# Side-chain substitutions in a nanobody directed at an RCK domain

The target was the RCK C-terminal domain of the uncharacterized transporter RB4869 from *Rhodopirellula baltica*.

Target sequence: LQDTAEPVVDADRERRYVVVTSPEIYGRTLKELRLRSKYGVTIVRVQRHDVEFVPSARTRIEFGDGLVAVGEPDALAKIANAVGH

Starting nanobody, numbered sequentially along the chain: QVQLVESGGGLVQAGGSLRLSCAASGFTFSTALMGWYRQAPGKQRELVAAISSGGIIYYADFVEGRFTISRGNAKNTVYLQMNSLSVEDTAVYYCATLLPISSTSGRYYWGQGTQVTVSS

This is the structural model for those sequences.
């Protein structure tokens, strides 16, 4: 629904790589974090050390993970706060 | 080109201390997440400690207050002060950084590692 109202770049074209350092994020599963419902952010890939994978709802996010996230820039910044980039 | 060079490892008796250093070059150090990992024979590499560009510090539970990570941005160096060492700390310690390589991807870079051996 929202994608038809905002066909511009920011809705589906805002893919960002963010590094997990926030205590509000690491140690929890994606299901527990509810990033889509709370922030409109979907995690489409996780980089953990030398491996990359597509996460599931049960995937636990760890400190130092790199995430490829889709969402609005402000929401991405909130999730990645304190990571320094 | 990204380079990470660890030093300060060696043989130490249980209860002793070592200070590891990692000299970094080839990237903007002051904005990078820096970390120390370790790998013992037959085990998976595990995060020991990390420090973000903004000064957020993470320690693995097994560190139990014995190690202190710090960074010297003027010297492009990250440190790990390791106190109260035990035999279980014996491993190769690696310096690492995770750098964005595009707006949608990143890459971990690793040093060669420095051996820490703790004898009883």
């Amino acid at each position: 629904l929202q994608d038809t109202a905002e066909p511009v770049v920011d809705a589906d074209r805002e893919r960002r790589y963010v590094v997990v350092t926030s205590p509000e994020i690491y140690g929890r599963t994606l299901k527990e974090l509810r990033l889509r419902s709370k922030y409109g952010v979907t995690i489409v890939r996780v980089q953990r050390h030398d491996v990359e994978f597509v996460p599931s709802a049960r995937t636990r996010i760890e400190f130092g993970d790199g995430l490829v996230a889709v969402g609005e820039p402000d929401a991405l910044a909130k999730i990645a706060n304190a990571v320094g980039h | 080109q990204v380079q990470l060079v660890e030093s300060g490892g060696g043989l130490v008796q249980a209860g002793g201390s070592l200070r590891l250093s990692c000299a970094a070059s080839g990237f903007t150090f002051s904005t990078a997440l820096m970390g120390w990992y370790r790998q013992a024979p037959g085990k998976q590499r595990e995060l020991v400690a990390a420090i973000s560009s903004g000064g957020i510090i993470y320690y693995a539970d097994f560190v139990e207050g014995r190690f202190t990570i710090s960074r010297g941005n003027a010297k492009n160096t990250v440190y790990l002060q390791m106190n109260s060492l035990s035999v279980e700390d014996t491993a190769v310690y690696y310096c690492a950084t995770l750098l964005p390589i595009s707006s949608t991807s990143g890459r971990y870079y690793w040093g060669q590692g420095t051996q820490v051996t703790v004898s009883s």

All structures, gains, losses and neutral effects described here were computed rather than measured.

## Trial 1

The CDR3 substitutions Leu98→Arg and Ser103→Ile were predicted to be deleterious. Leu98 had rested against target Tyr17 and Val19, while Ser103 shared a main-chain hydrogen bond with that tyrosine. The variant could not be placed reliably, so a poor fit for arginine remained conjecture. The starting nanobody stayed as the working design.

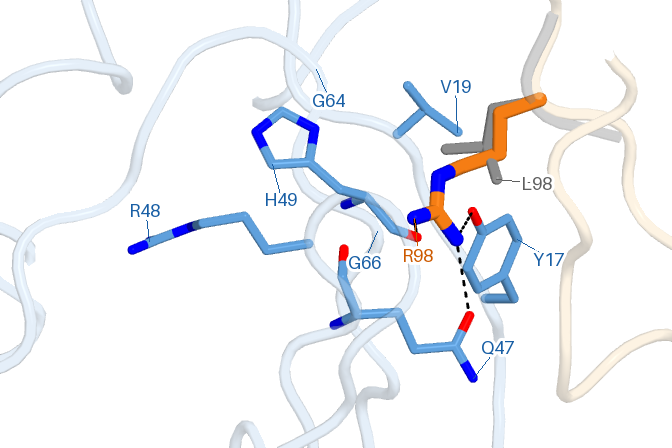
Leu98→Arg near target Tyr17 and Val19, with the old side chain gray, the new one orange and target residues blue. Dashes in these pictures mark polar contacts in a single prediction; the text goes by what most predictions agree on, which may be fewer bonds.

## Trial 2

Ser102→Tyr with Gly106→Tyr was far inferior by the score. Ser102 had lacked a stable partner, but the Gly106 backbone had hydrogen-bonded to target Gln47. No dependable model of the complex emerged; the bulky rings may have disturbed the shape of CDR3.

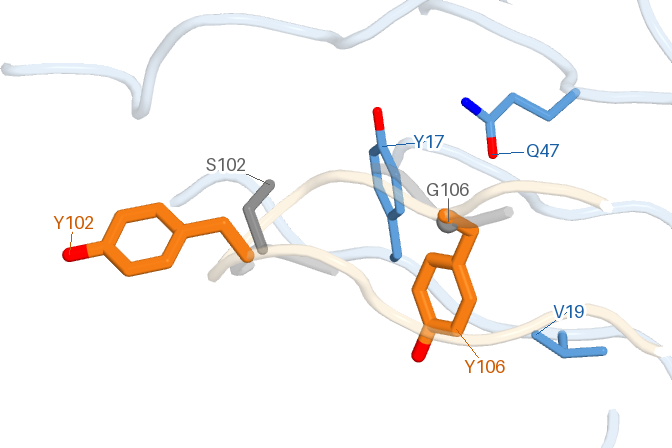
Ser102→Tyr and Gly106→Tyr with target Tyr17, Val19 and Gln47.

## Trial 3

Combining Ser103→Met and Gly106→Lys was predicted to be strongly deleterious. Both original residues had bonded through their backbones, to target Tyr17 and Gln47 respectively. The binding geometry again became uncertain. Both large losses so far involved Gly106, suggesting that the loop needed glycine's small size or flexibility.

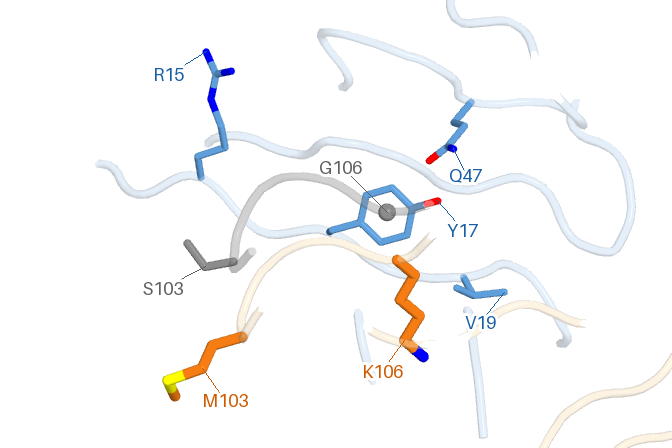
Ser103→Met and Gly106→Lys with target Arg15, Tyr17 and Gln47.

## Trial 4

The variant carrying Tyr58→Met and Ser105→Leu was inferior by the score. Met58 preserved the packing against target Tyr26 and Phe63, and Leu105, like the serine, only grazed the target. Other binder residues even gained contacts with target Tyr17, Val19 and Val68, so the contacts did not explain the decline.

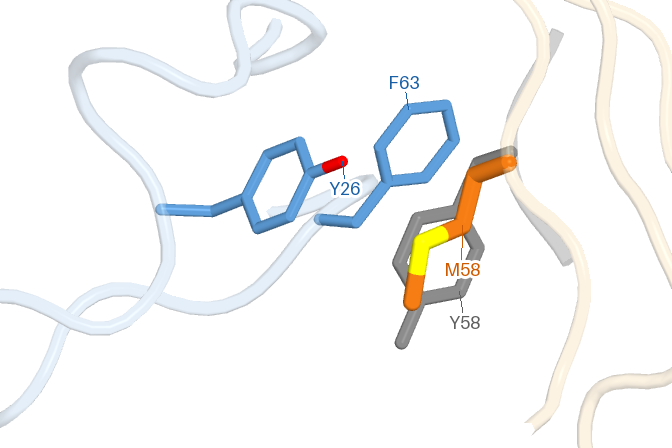
Tyr58→Met beside target Tyr26 and Phe63.

## Trial 5

Ser53→Tyr in CDR2 was predicted to be neutral. The serine had made no persistent contact, whereas the tyrosine lay against target His85. Packing on this terminal residue apparently added little, and the substitution was not kept.

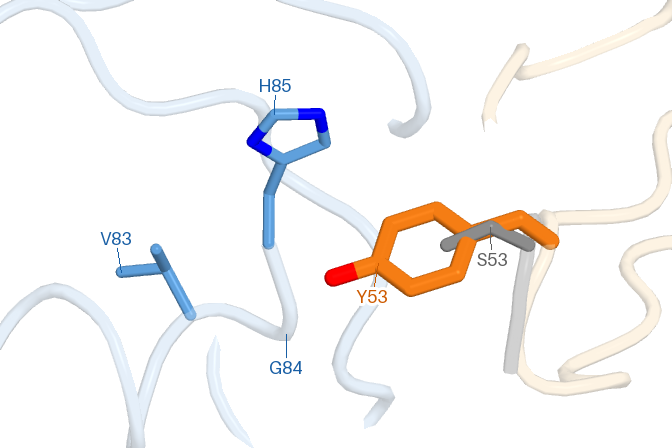
Ser53→Tyr near target Val83, Gly84 and His85.

## Trial 6

Leu98→Asn was predicted to be beneficial and entered the working design. Leucine had offered only nonpolar contact with target Tyr17 and Val19. Asparagine still packed against Tyr17 and added hydrogen bonds to it and to the backbone of target Gly64. Binder Pro100 also settled against Tyr17, while Gly106 lost its bond to target Gln47. The short amide probably suited the site because it satisfied polar groups that leucine could not.

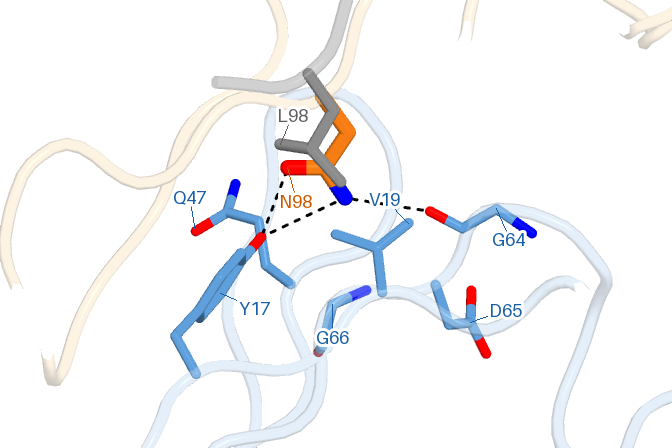
Leu98→Asn among target Tyr17, Val19 and Gly64.

## Trial 7

The reversion Asn98→Leu, paired with Ser105→Arg, was inferior by the score. Leu98 touched target Val19 but gave up the amide's hydrogen bonds. Where Ser105 had merely brushed target Tyr17, Arg105 formed a salt bridge with target Glu52, although close to the like charge of target Arg45. That ion pair seemingly could not compensate for losing Asn98, which stayed in the working design.

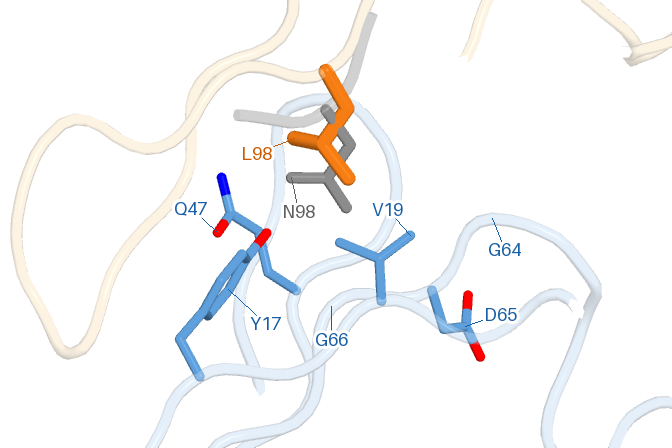
Asn98→Leu among target Tyr17, Val19 and Gly64.

## Trial 8

Leu33→Tyr and Tyr58→Lys together were superior by the score, and both were carried forward. In CDR1, Leu33 had contacted target Thr21 and Phe63; the larger tyrosine spanned target Val19, Phe63 and Gly64. Lys58 maintained the packing against target Tyr26 and Phe63, presumably through its methylene groups. Broader coverage of a largely nonpolar patch by the ring was a plausible cause, but neither substitution was tested alone.

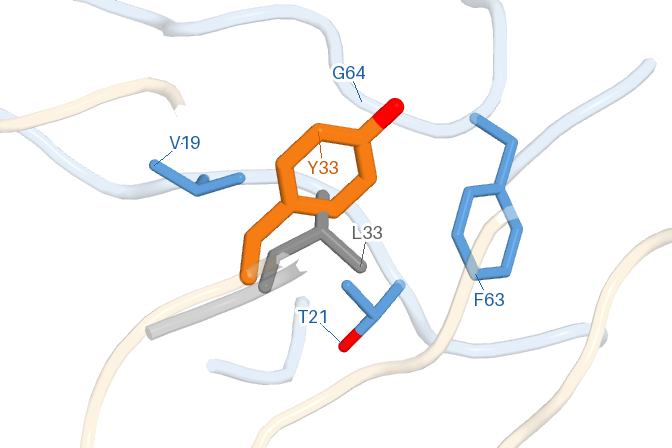
Leu33→Tyr with target Val19, Thr21, Phe63 and Gly64.

## Trial 9

Tyr33→Phe with Tyr108→Trp was predicted to be strongly beneficial, and the pair joined the working design. Phe33 kept the tyrosine's contacts and recovered target Thr21. Tyr108 had lain against target His49 and hydrogen-bonded to the Gly64 backbone. Trp108 instead bonded to the backbone of target Gln47 and spread over Gln47, Arg48, His49 and Gly64.

Elsewhere, binder Ser53 and Gly106 gained backbone hydrogen bonds to target His85 and Gln47 respectively, while Trp110 lost its bond to target Asp50. A better-seated ring at 33, the wider indole at 108, or both could have produced the gain.

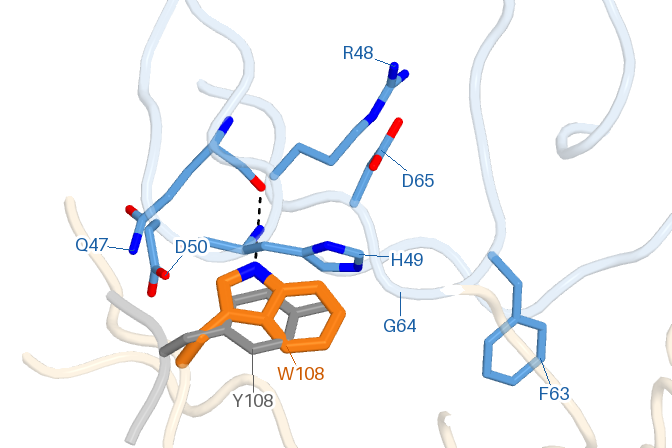
Tyr108→Trp beside target Gln47, Arg48, His49 and Gly64.

## Trial 10

The effect of Ser52→Thr with Gly54→His was predicted to be neutral. Thr52 added target Phe63 to the existing Thr21 contact, and His54 packed against target His85, which glycine had scarcely reached. These gains may have been offset by the loss of the Ser53 and Gly106 backbone bonds and of binder Ile56's contact with target Pro23. Neither substitution was adopted.

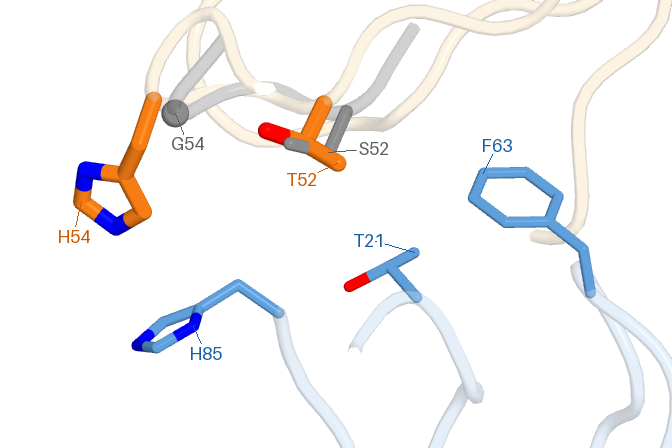
Ser52→Thr and Gly54→His with target Thr21, Phe63 and His85.

## Trial 11

Phe33→Gln plus Gly54→Phe was inferior to the working design by the score. Gln33 retained target Val19 and Thr21 but no longer covered Phe63 or Gly64. Phe54 found no lasting partner, and Ser53 lost its main-chain bond to target His85. Placing a polar amide on the nonpolar patch was a likely cost, though Phe54 may have contributed.

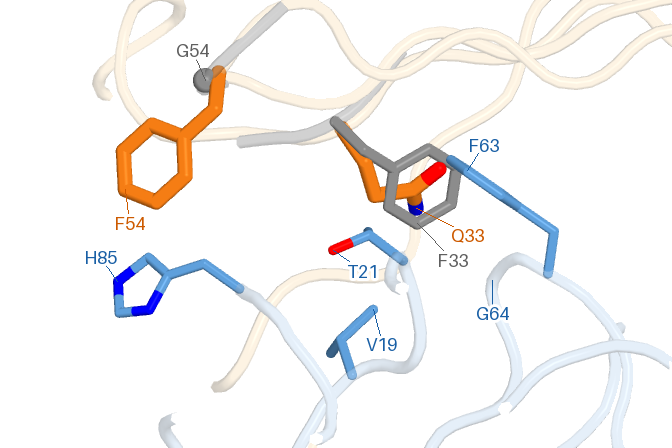
Phe33→Gln and Gly54→Phe with target Val19, Thr21, Phe63 and His85.

## Trial 12

Lys58→Leu was predicted to be neutral, and lysine was retained. Both side chains lay against target Tyr26 and Phe63, implying that these rings called for hydrocarbon surface more than for a positive charge.

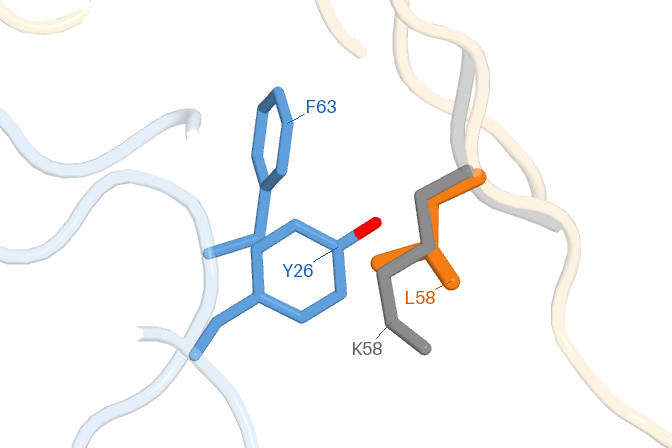
Lys58→Leu beside target Tyr26 and Phe63.

## Trial 13

The double reversion Lys58→Tyr and Trp108→Tyr was level with the working design by the score and was not adopted. Position 58 kept its partners. Tyr108 covered only target His49 and Gly64 and bonded to the backbone of Gly64 rather than Gln47. Binder Trp110 regained its bond to target Asp50 as Gly106 lost its bond to Gln47. Unless Tyr58 masked a loss, tryptophan was dispensable, which pointed indirectly to Phe33 as the larger contributor in trial 9.

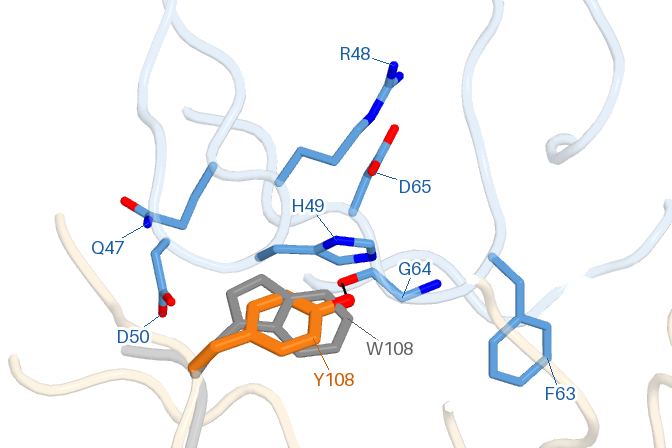
Trp108→Tyr beside target Gln47, His49, Asp50 and Gly64.

## Trial 14

Thr31→Ile together with Ser103→Glu was predicted to be deleterious. Neither residue at 31 engaged the target consistently, and Glu103 preserved the main-chain bond to target Tyr17. Ser53 lost its bond to target His85, but that had also happened in neutral trial 10. The contacts thus offered no clear explanation.

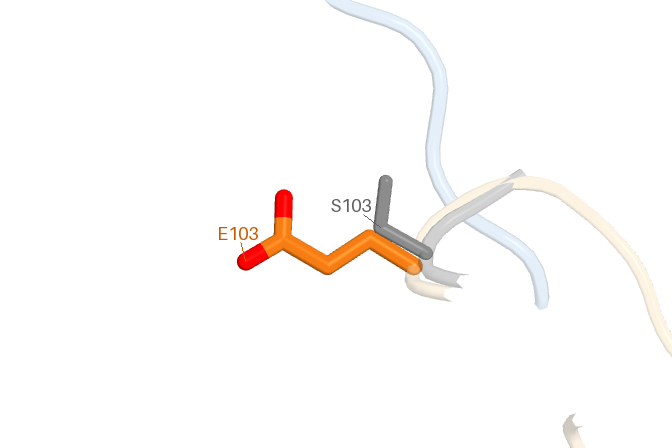
Ser103→Glu, with no target residue near enough to be drawn.

## Trial 15

For Arg107→His, the prediction was neutral. Both residues only skimmed target Tyr17 and Gln47, consistent with a peripheral role, and the working design kept arginine.

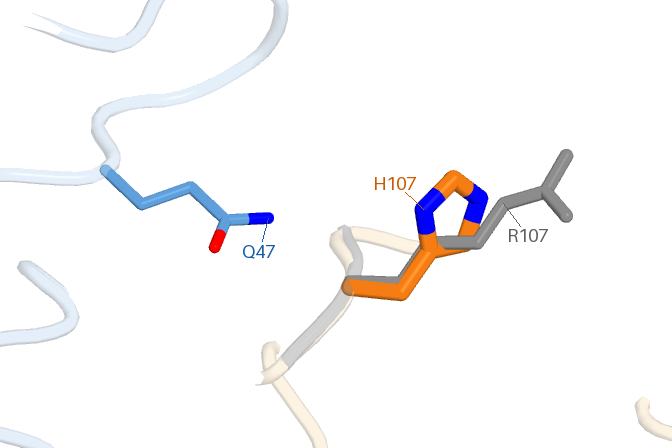
Arg107→His near target Gln47.

## Trial 16

Phe33→Leu with Ile56→Val was far inferior by the score. Leu33 still touched target Thr21, Phe63 and Gly64 but fell short of Val19, and Ser53 lost its main-chain bond to target His85. Val56 preserved the contact with target Pro23. Removal of the ring was therefore the likelier cause, although it was not isolated.

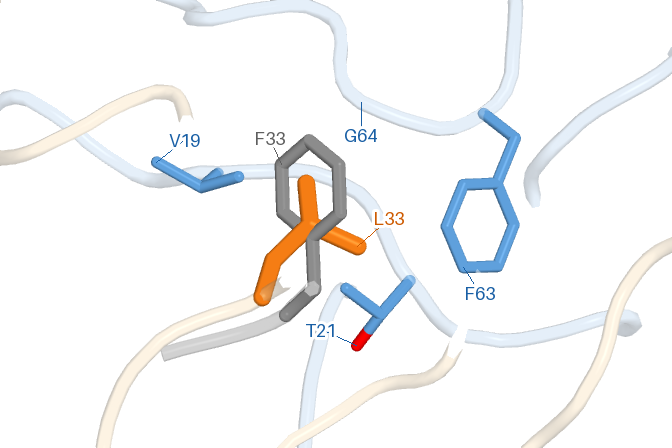
Phe33→Leu with target Val19, Thr21, Phe63 and Gly64.

## The resulting design and the target's preferences

The best design overall was that of trial 9, which differed from the start by Leu33→Phe, Tyr58→Lys, Leu98→Asn and Tyr108→Trp. It was far superior to the starting nanobody by the score, and its interface was modelled with confidence.

Final sequence: QVQLVESGGGLVQAGGSLRLSCAASGFTFSTAFMGWYRQAPGKQRELVAAISSGGIIKYADFVEGRFTISRGNAKNTVYLQMNSLSVEDTAVYYCATNLPISSTSGRWYWGQGTQVTVSS

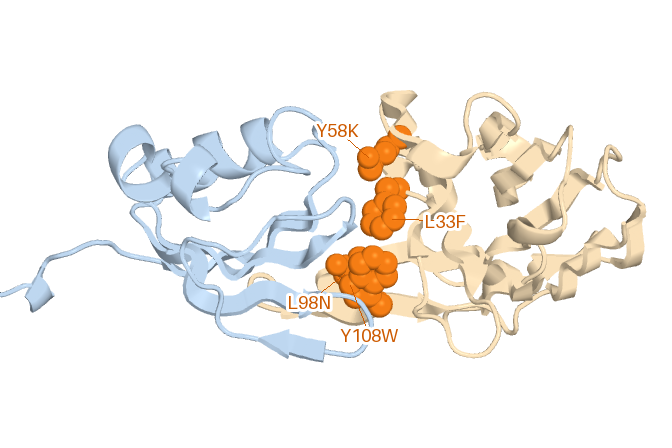
The final complex, with the target pale blue, the binder pale orange and the side chains that differ from the start as orange spheres.

The predictions favored a short polar side chain at binder position 98, where asparagine bonded to target Tyr17 and Gly64 and gave the only gain traced to a single substitution. At 33 they favored a nonpolar aromatic ring spanning target Val19, Thr21, Phe63 and Gly64, although all that evidence came from paired substitutions.

Other interface positions appeared more tolerant. Binder position 108 accepted tryptophan or tyrosine against target His49, and position 58 accepted lysine, leucine or tyrosine against target Tyr26 and Phe63.

The predictions argued against enlarging binder Ser103, Ser105 or Gly106 in CDR3, since every pair that did so was inferior, and likewise against trading Phe33 for leucine or glutamine. Extra side-chain packing against target His85 brought no predicted benefit.